# Mutating a nanobody against an Lrp/AsnC family regulator

How do you cover a surface where greasy side chains sit among charged ones and backbone groups need hydrogen-bond partners? Burying the first is useful, but burying the others unpaired is costly. That was the problem at this helix, loop and strand site on an Lrp/AsnC family transcriptional regulator from Paracoccaceae.

Target sequence: MSHCVFVQLRCRPGTAYRVADAIALKEIHSEMYSTSGEYDLLLKLYIPDDADIGRYINEELLDVPEIERSLTTLTFRTF

Starting nanobody: QVQLVETGGGLVQAGGSLRLSCAASGRIRRLELMAWFRQAPGTEREFVALIRYDGSTNYADSVKGRFVISRDNDKNMAYLQMNSLKSEDTAIYYCGANHTEYPNGGEGPNLYHYWGQGTQVTVSS

Predicted complex (target, then binder):
């Protein structure tokens, strides 16, 4: 079983698509979009139920150095 | 890699006060969340308080009005001022932190990546 979360990333100016390429190589997201507003990327992730969400996000996703800020939205139910 | 070190624990009489500090060091990217949890023997780690980078806070009901969390973003420090201490506050207090924010959340220990080794707080009657 896995848990669905959404992550928004703010990247150093001019680096968003390089960050997106680095994340794509990890093959951990189901969807990724560039976005307007305060954040540059929006990711949909499925995290294994037996994983700590905090550890998974920080170790698997946020090891890309150009990521400056991150916001994680937990989900509870799919409609 | 971020390391967290808690200080300020000790023995205190019921009704007393104690101030805990948590220092973050290492590769410091902005720590969106810093939090205090506590654990008494035979129990799971219990949420106490959290503070976001912008200074907004959440508290467990059991400590609300008695404990105040604060942070110094320039020094990567978090503090827990504990007032009106009770014997049920006796526990090891752990500082937690991570680089992602959780809107309307952050109270689960599984949401934190970095942890300190803990500092003992003992409240005698």
């Amino acid at each position: 079983m896995s848990h669905c979360v959404f992550v928004q990333l703010r990247c150093r100016p001019g680096t968003a698509y390089r960050v997106a390429d680095a994340i794509a190589l990890k093959e951990i997201h189901s969807e990724m979009y560039s976005t307007s507003g305060e954040y540059d990327l929006l990711l949909k992730l499925y995290i294994p139920d037996d994983a700590d969400i905090g550890r998974y996000i920080n170790e698997e996703l946020l090891d890309v150095p150009e990521i400056e800020r991150s916001l994680t939205t937990l989900t509870f139910r799919t409609f | 890699q971020v390391q967290l070190v808690e200080t300020g624990g000790g023995l205190v009489q019921a009704g007393g006060s104690l101030r805990l500090s948590c220092a973050a060091s290492g590769r410091i990217r902005r720590l969106e969340l810093m939090a205090w949890f506590r654990q008494a023997p035979g129990t799971e780690r219990e949420f106490v308080a959290l503070i976001r980078y912008d200074g907004s806070t959440n508290y467990a009901d059991s400590v609300k009005g008695r404990f105040v969390i604060s942070r110094d973003n320039d020094k990567n420090m978090a503090y827990l001022q504990m007032n009106s201490l009770k014997s049920e506050d006796t526990a090891i207090y752990y500082c937690g932190a991570n680089h992602t924010e959780y809107p309307n959340g952050g109270e689960g220990p599984n949401l934190y990546h970095y942890w300190g080794q803990g500092t003992q707080v003992t409240v005698s009657s």

All structures and binding effects here were computed, and none was measured in a laboratory. Numbering is sequential along each chain, with no antibody scheme. Residues mentioned from 39 to 76 are the target's, and the rest are the nanobody's. Each candidate was built from, and compared with, the best design so far, called the template.

## R29L and E101D

With R29L and E101D, predicted binding was stronger, and this candidate became the template. In CDR1, Arg29 had hydrogen-bonded to the target backbone at Leu62 and Ile67. Leu29 instead rested against Glu68, while the nanobody's Arg27 picked up the bond to Leu62. In CDR3, Asp101 kept glutamate's backbone pairing with the target strand at Ser70 and Thr72, carrying the same charge on a shorter side chain. Either mutation could have supplied the gain.

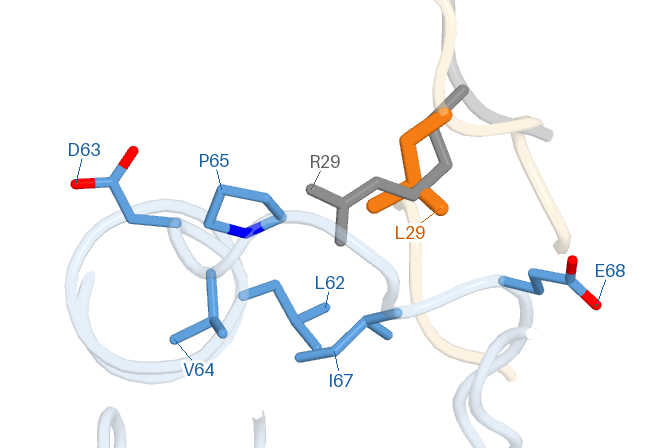
R29L near target Leu62, Ile67 and Glu68, with the old side chain gray, the new one orange and target residues blue. Throughout, dashed lines are the polar contacts of just the one model drawn; the text counts only contacts that most of the models share.

## R27H and D101G

Computed binding dropped sharply with R27H and D101G, and no reliable pose emerged. Histidine may have been too short to make Arg27's bond to the target's Leu62, and glycine may have loosened the backbone that paired with the strand.

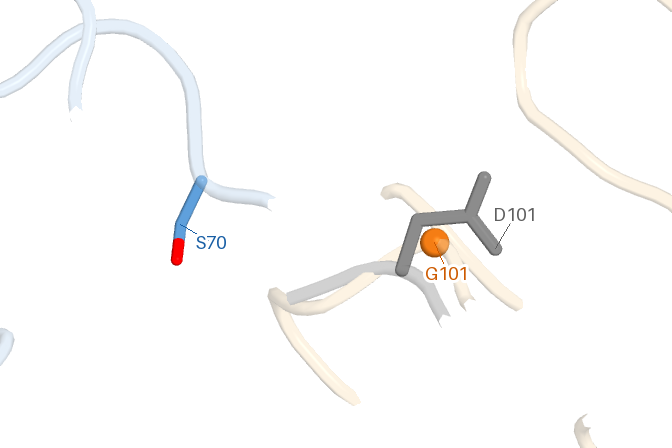
D101G overlaid on the template's pose, beside target Ser70.

## H99F and D101V

The H99F and D101V candidate was predicted to bind far more weakly, and its placement was uncertain. Both CDR3 positions had bonded through backbone atoms, His99 to the target's Asn58 and Asp101 to the strand. Those contacts do not explain the loss, though hydrophobic side chains might have changed the loop's shape.

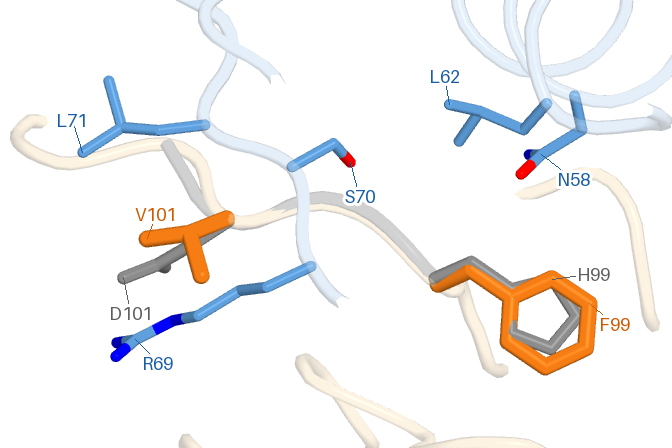
H99F and D101V near target Asn58, Ser70 and Leu71.

## L29H and Y102G

L29H with Y102G made predicted binding much weaker and left the pose unresolved. Leu29 had touched the target's Glu68, while Tyr102 in CDR3 had covered Thr72 and Leu74. Removing that ring plausibly cost hydrophobic contact, but the histidine could also have contributed.

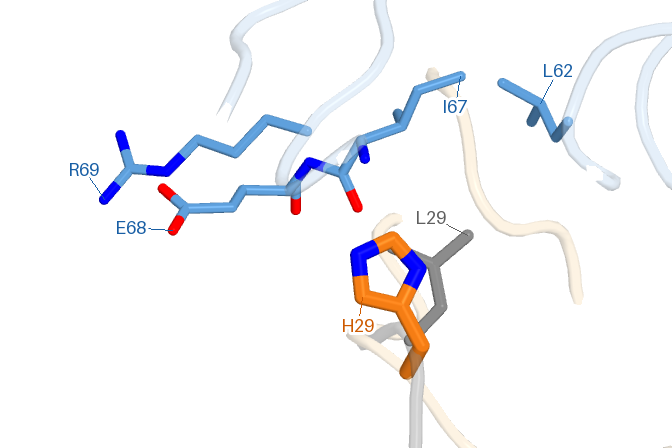
L29H overlaid on the template's pose, near target Leu62 and Glu68.

## E32R and D101N

After E32R and D101N, computed binding fell steeply, with no dependable pose. Glu32 in CDR1 had grazed the target's Arg69, so an arginine there risked repulsion. Asn101 preserved aspartate's shape but removed another negative charge. Electrostatics was therefore a possible cause.

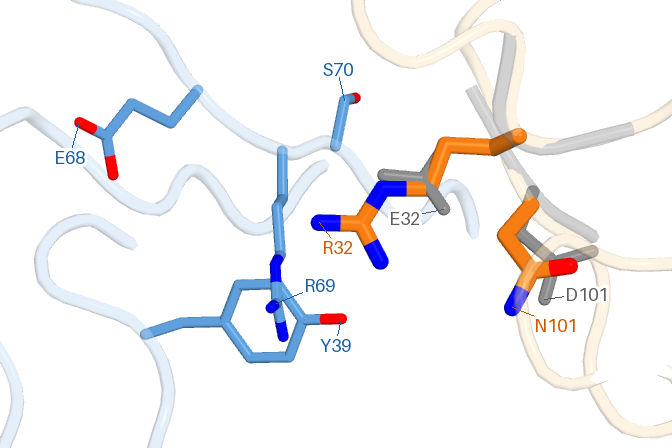
E32R and D101N overlaid on the template's pose, near target Glu68, Arg69 and Ser70.

## D101E and Y112F

Predicted binding was weaker with D101E and Y112F. Glu101 kept the backbone bonds to the target's Ser70 and Thr72, and CDR3 position 112 only brushed the target around Gly54 with either ring. The contacts offered no clear explanation.

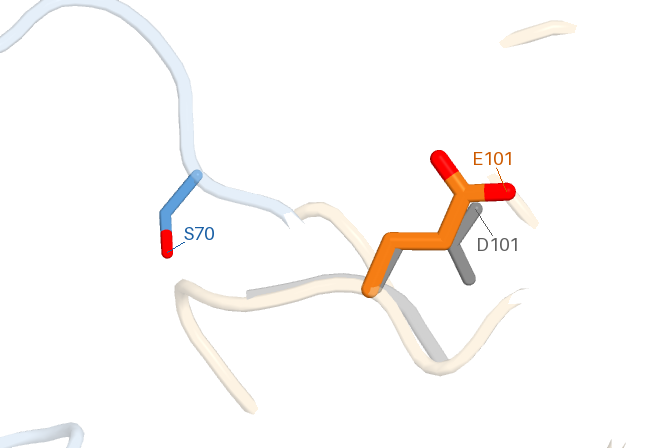
D101E beside target Ser70.

## T100N and H113A

The candidate carrying T100N and H113A was predicted to bind more tightly and became the template. Thr100 had hydrogen-bonded to the target's Ser70 and Thr72. Asn100 bonded to Thr72 and the helix residue Asn58 while staying against Ile57, so its amide bridged strand and helix.

Further along CDR3, Ala113 gave up histidine's bond to the target's Glu59 but still touched Arg55 and Asn58. The nanobody's Asn110 regained a backbone bond to Ile53, and Asp101 met Leu71. The smaller residue may have let the loop settle, although neither mutation was tested alone.

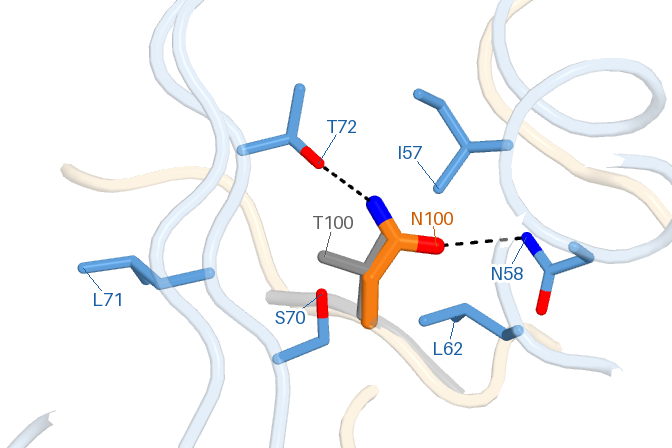
T100N among target Ile57, Asn58, Ser70 and Thr72.

## Y102F and Y112A

Y102F plus Y112A sent computed binding far down, and the complex could not be placed reliably. Phe102 retained the ring that had covered the target's Thr72 and Leu74, losing only a hydroxyl. Tyr112 had hardly reached the target, but might have supported CDR3 itself.

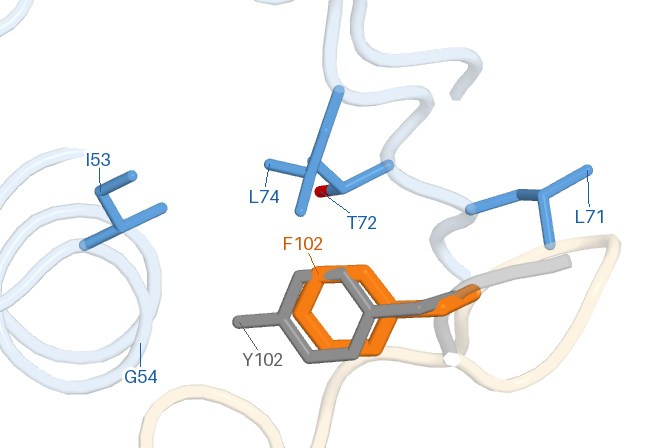
Y102F near target Ile53, Thr72 and Leu74.

## E32S and D101E

With E32S and D101E, the nanobody was predicted to bind more weakly. Ser32 lost glutamate's faint contact with the target's Arg69 and Ser70. Glu101 preserved the strand pairing but no longer lay against Leu71. Both returns to glutamate had now fared worse, suggesting that aspartate fitted better, though each came with another mutation.

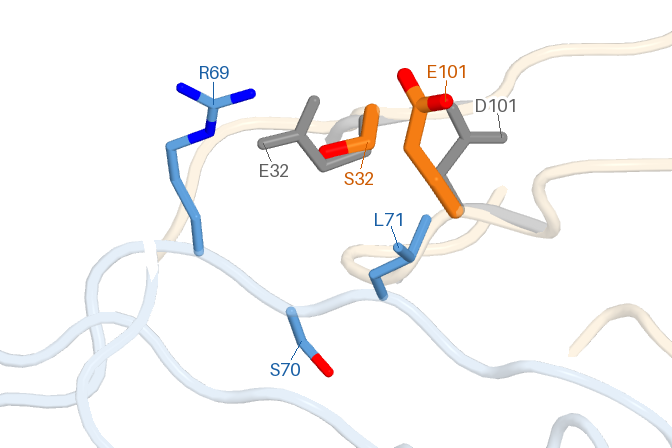
E32S and D101E near target Arg69, Ser70 and Leu71.

## L29R and P103S

Computed binding went up with L29R and P103S, and both were carried forward in the template. Leaving Leu29's contact with Glu68, Arg29 bonded to the target backbone at Leu62, Val64 and Ile67, while Arg27 lost its bond. A guanidinium group suits such a cluster of carbonyls.

In CDR3, Pro103 had leaned on the target's Leu71 and Thr73. Serine, which has the backbone NH that proline lacks, extended the pairing with Thr72 and also bonded to Thr73. Neighboring Asn104 gained a bond to Leu74's backbone. Since Arg29 had earlier been removed in an improved candidate, serine was a plausible but unproven source of the gain.

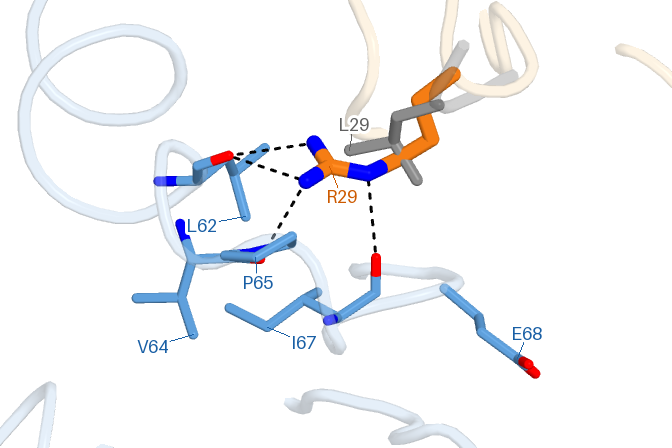
L29R near target Leu62, Val64, Ile67 and Glu68.

## S103Y and Y114R

S103Y and Y114R gave weaker predicted binding. Tyr103 kept the backbone bond to the target's Thr72 but lost the bond to Thr73, and Asn104 came away from Leu74. At the end of CDR3, Arg114 traded tyrosine's contact with Asn58 for a salt bridge to Glu59. That bridge, and another between Glu32 and the target's Arg69, apparently did not compensate.

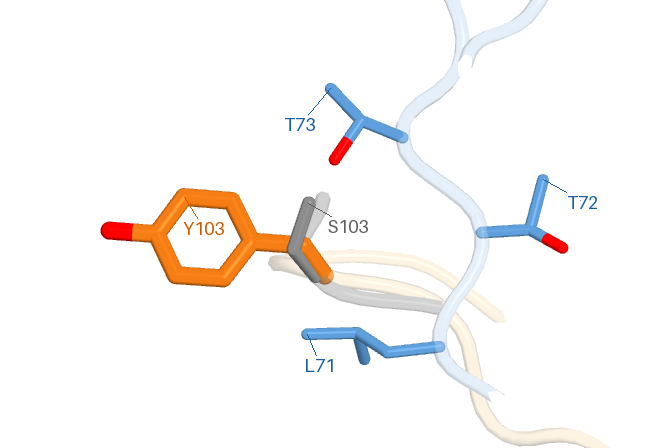
S103Y beside target Leu71, Thr72 and Thr73.

## D101H and N104H

Predicted binding was far weaker for D101H with N104H. His101 retained aspartate's contacts with the target strand, though not its charge. His104 made no lasting contact, whereas asparagine had touched Thr73 and bonded to Leu74's backbone. The compact amide probably fitted there better than a ring.

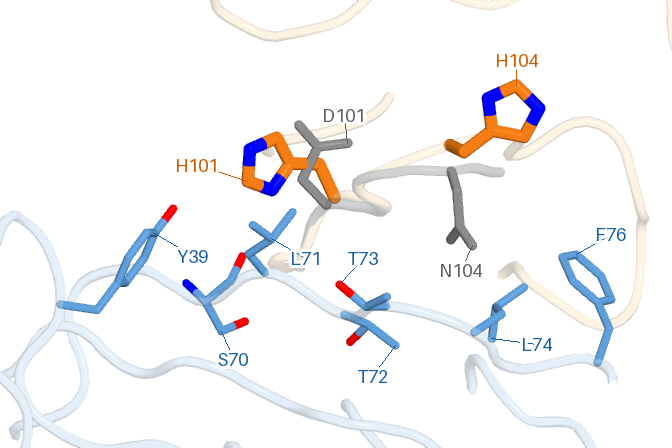
D101H and N104H along target Ser70 through Leu74.

## N104F and L111Y

Introducing N104F and L111Y lowered computed binding greatly. Phe104, whose side chain cannot form asparagine's hydrogen bonds, only skimmed the target's Leu74. In CDR3, Leu111 had spanned Ile53 and Leu74, but tyrosine kept only Leu74, and Tyr102 lost its own contact there. The rings seemed to disrupt this hydrophobic patch.

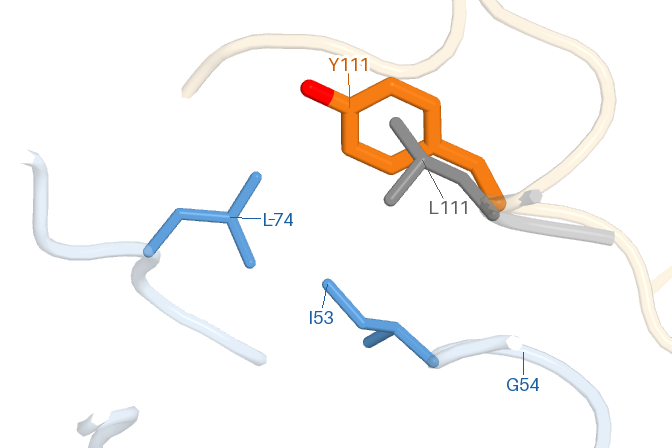
L111Y near target Ile53, Gly54 and Leu74.

## Y102L and Y114F

The Y102L and Y114F candidate was predicted to bind more weakly. Leu102 touched the target's Thr72 but lacked tyrosine's reach to Leu74. Phe114 stayed against Asn58, yet the nanobody's Asn98, His99 and Asn100 all lost their bonds to that residue. Either loss could have mattered.

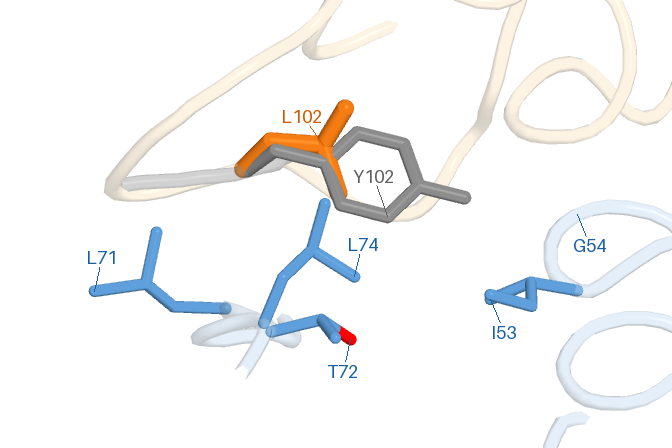
Y102L near target Thr72 and Leu74.

## D101H and G105L

Computed binding went down a long way with D101H and G105L. His101 again kept the strand contacts, while Leu105 lost glycine's light touch on the target's Leu74. Elsewhere in CDR3, contacts with Ile57, Leu71 and Leu74 were lost, suggesting that the loop had shifted.

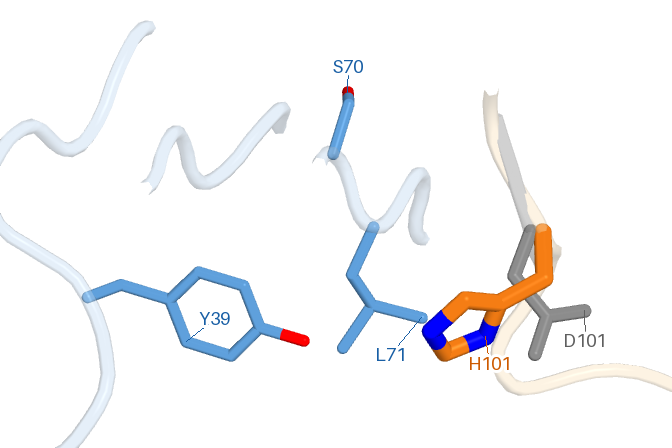
D101H near target Tyr39, Ser70 and Leu71.

## G105L and A113W

For G105L with A113W, predicted binding was much weaker. Leu105 again found no stable partner. Where alanine had touched only the target's Asn58, Trp113 spread from Asp52 to Glu59 and bonded to the latter. However, Asn110 lost its backbone bond to Ile53, which had also been missing in the last template with His113. Bulk may have displaced the loop, though Leu105 could share the blame.

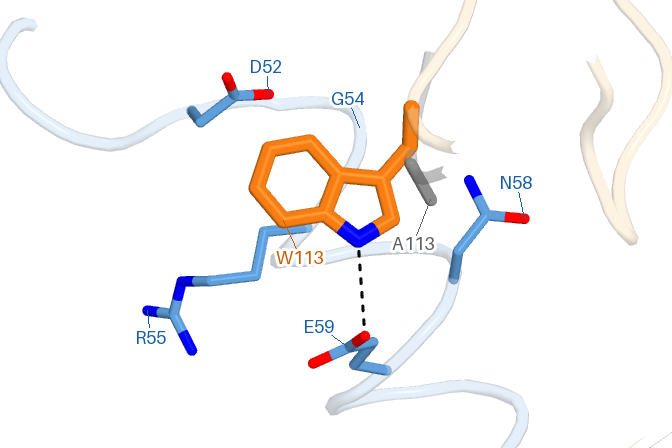
A113W against target Asp52, Gly54, Arg55, Asn58 and Glu59.

## R29V and H99D

R29V together with H99D weakened predicted binding. Valine could not replace arginine's bonds to the target backbone and merely grazed Ile67. Asp99 kept the backbone bond to Asn58, but Asn100 left Ile57 and Tyr114 left Asn58. Because Leu29 had been tolerated earlier, losing arginine may not have been the whole cause.

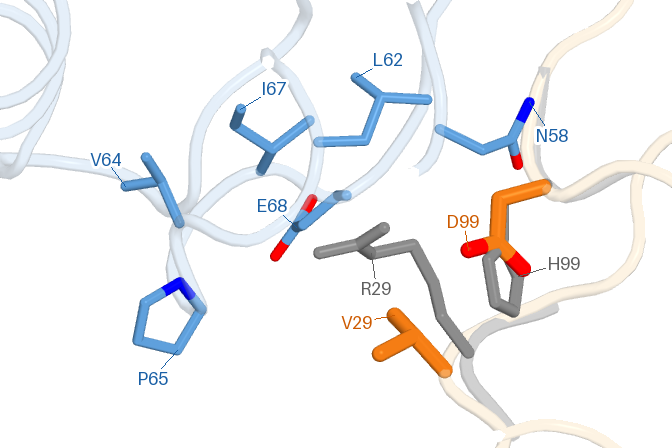
R29V and H99D near target Asn58, Leu62 and Ile67.

## N100M and A113V

With N100M and A113V, the candidate was predicted to bind much more weakly. Met100 touched more of the target helix but lost asparagine's bond to Asn58, and the bonds from Asn98 and His99 vanished too. Val113 added contact with Gly54. Extra hydrophobic surface seemed a poor exchange for that polar network.

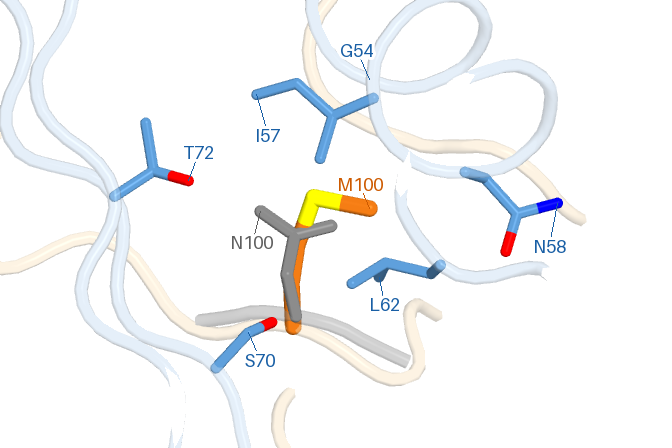
N100M among target Gly54, Ile57, Asn58 and Leu62.

## H99M and L111M

Computed binding went down with H99M and L111M. Met99 preserved the backbone bond to the target's Asn58. Met111, like tyrosine before it, held Leu74 but lost Ile53, although Tyr102 now reached that residue. Leucine's branched shape may have fitted the patch better.

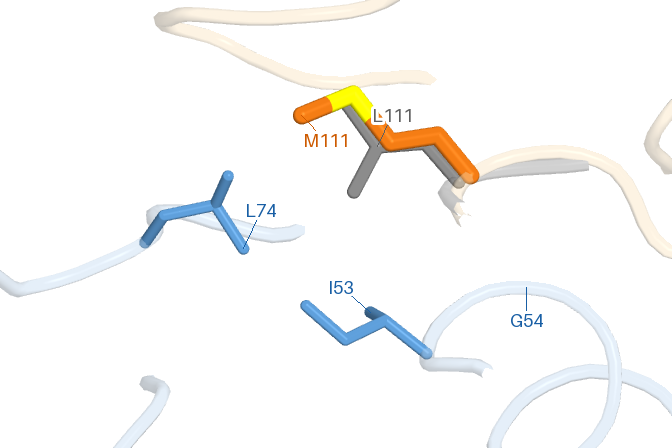
L111M near target Ile53, Gly54 and Leu74.

## The final design

The best design was the template made by L29R and P103S. It differed from the start by T100N, E101D, P103S and H113A, and was predicted to bind far more tightly, with a confidently modelled interface.

Final nanobody: QVQLVETGGGLVQAGGSLRLSCAASGRIRRLELMAWFRQAPGTEREFVALIRYDGSTNYADSVKGRFVISRDNDKNMAYLQMNSLKSEDTAIYYCGANHNDYSNGGEGPNLYAYWGQGTQVTVSS

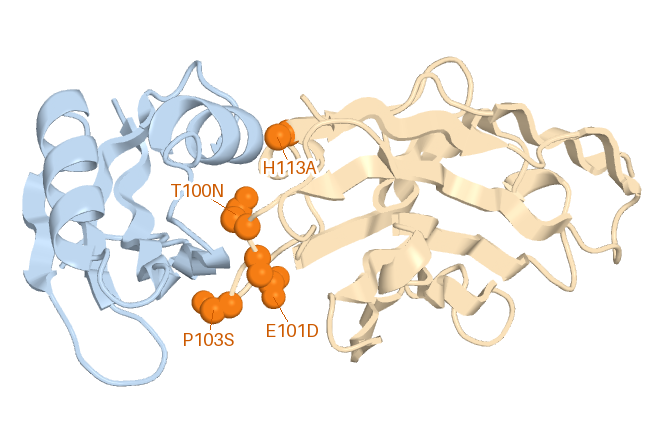
The final complex, with the target pale blue, the nanobody pale orange and side chains that differ from the start as orange spheres.

## What this target wants

The predictions favored a CDR3 that paired with the target strand at Ser70 and Thr72 and continued toward Leu74. Short polar side chains suited this stretch: Asp101, Ser103 and Asn104. Every candidate that replaced Asp101 fared worse.

At the target helix, they favored hydrogen bonds to Asn58 from Asn98, His99's backbone and Asn100, with a small residue at 113 and Asn110's backbone meeting Ile53 and Gly54. Tyr102 and Leu111 supplied the hydrophobic cover over Leu74, with leucine also reaching Ile53. In CDR1, Arg29 suited the target's loop carbonyls, although leucine was tolerated.

The predictions disfavored bulky replacements at 103 to 105 and 113, methionine at 100, replacing Tyr102 or Leu111, and a positive charge at 32 facing the target's Arg69. Added contacts and salt bridges did not reliably improve computed binding. Since mutations always came in pairs, each single-position preference remained an inference.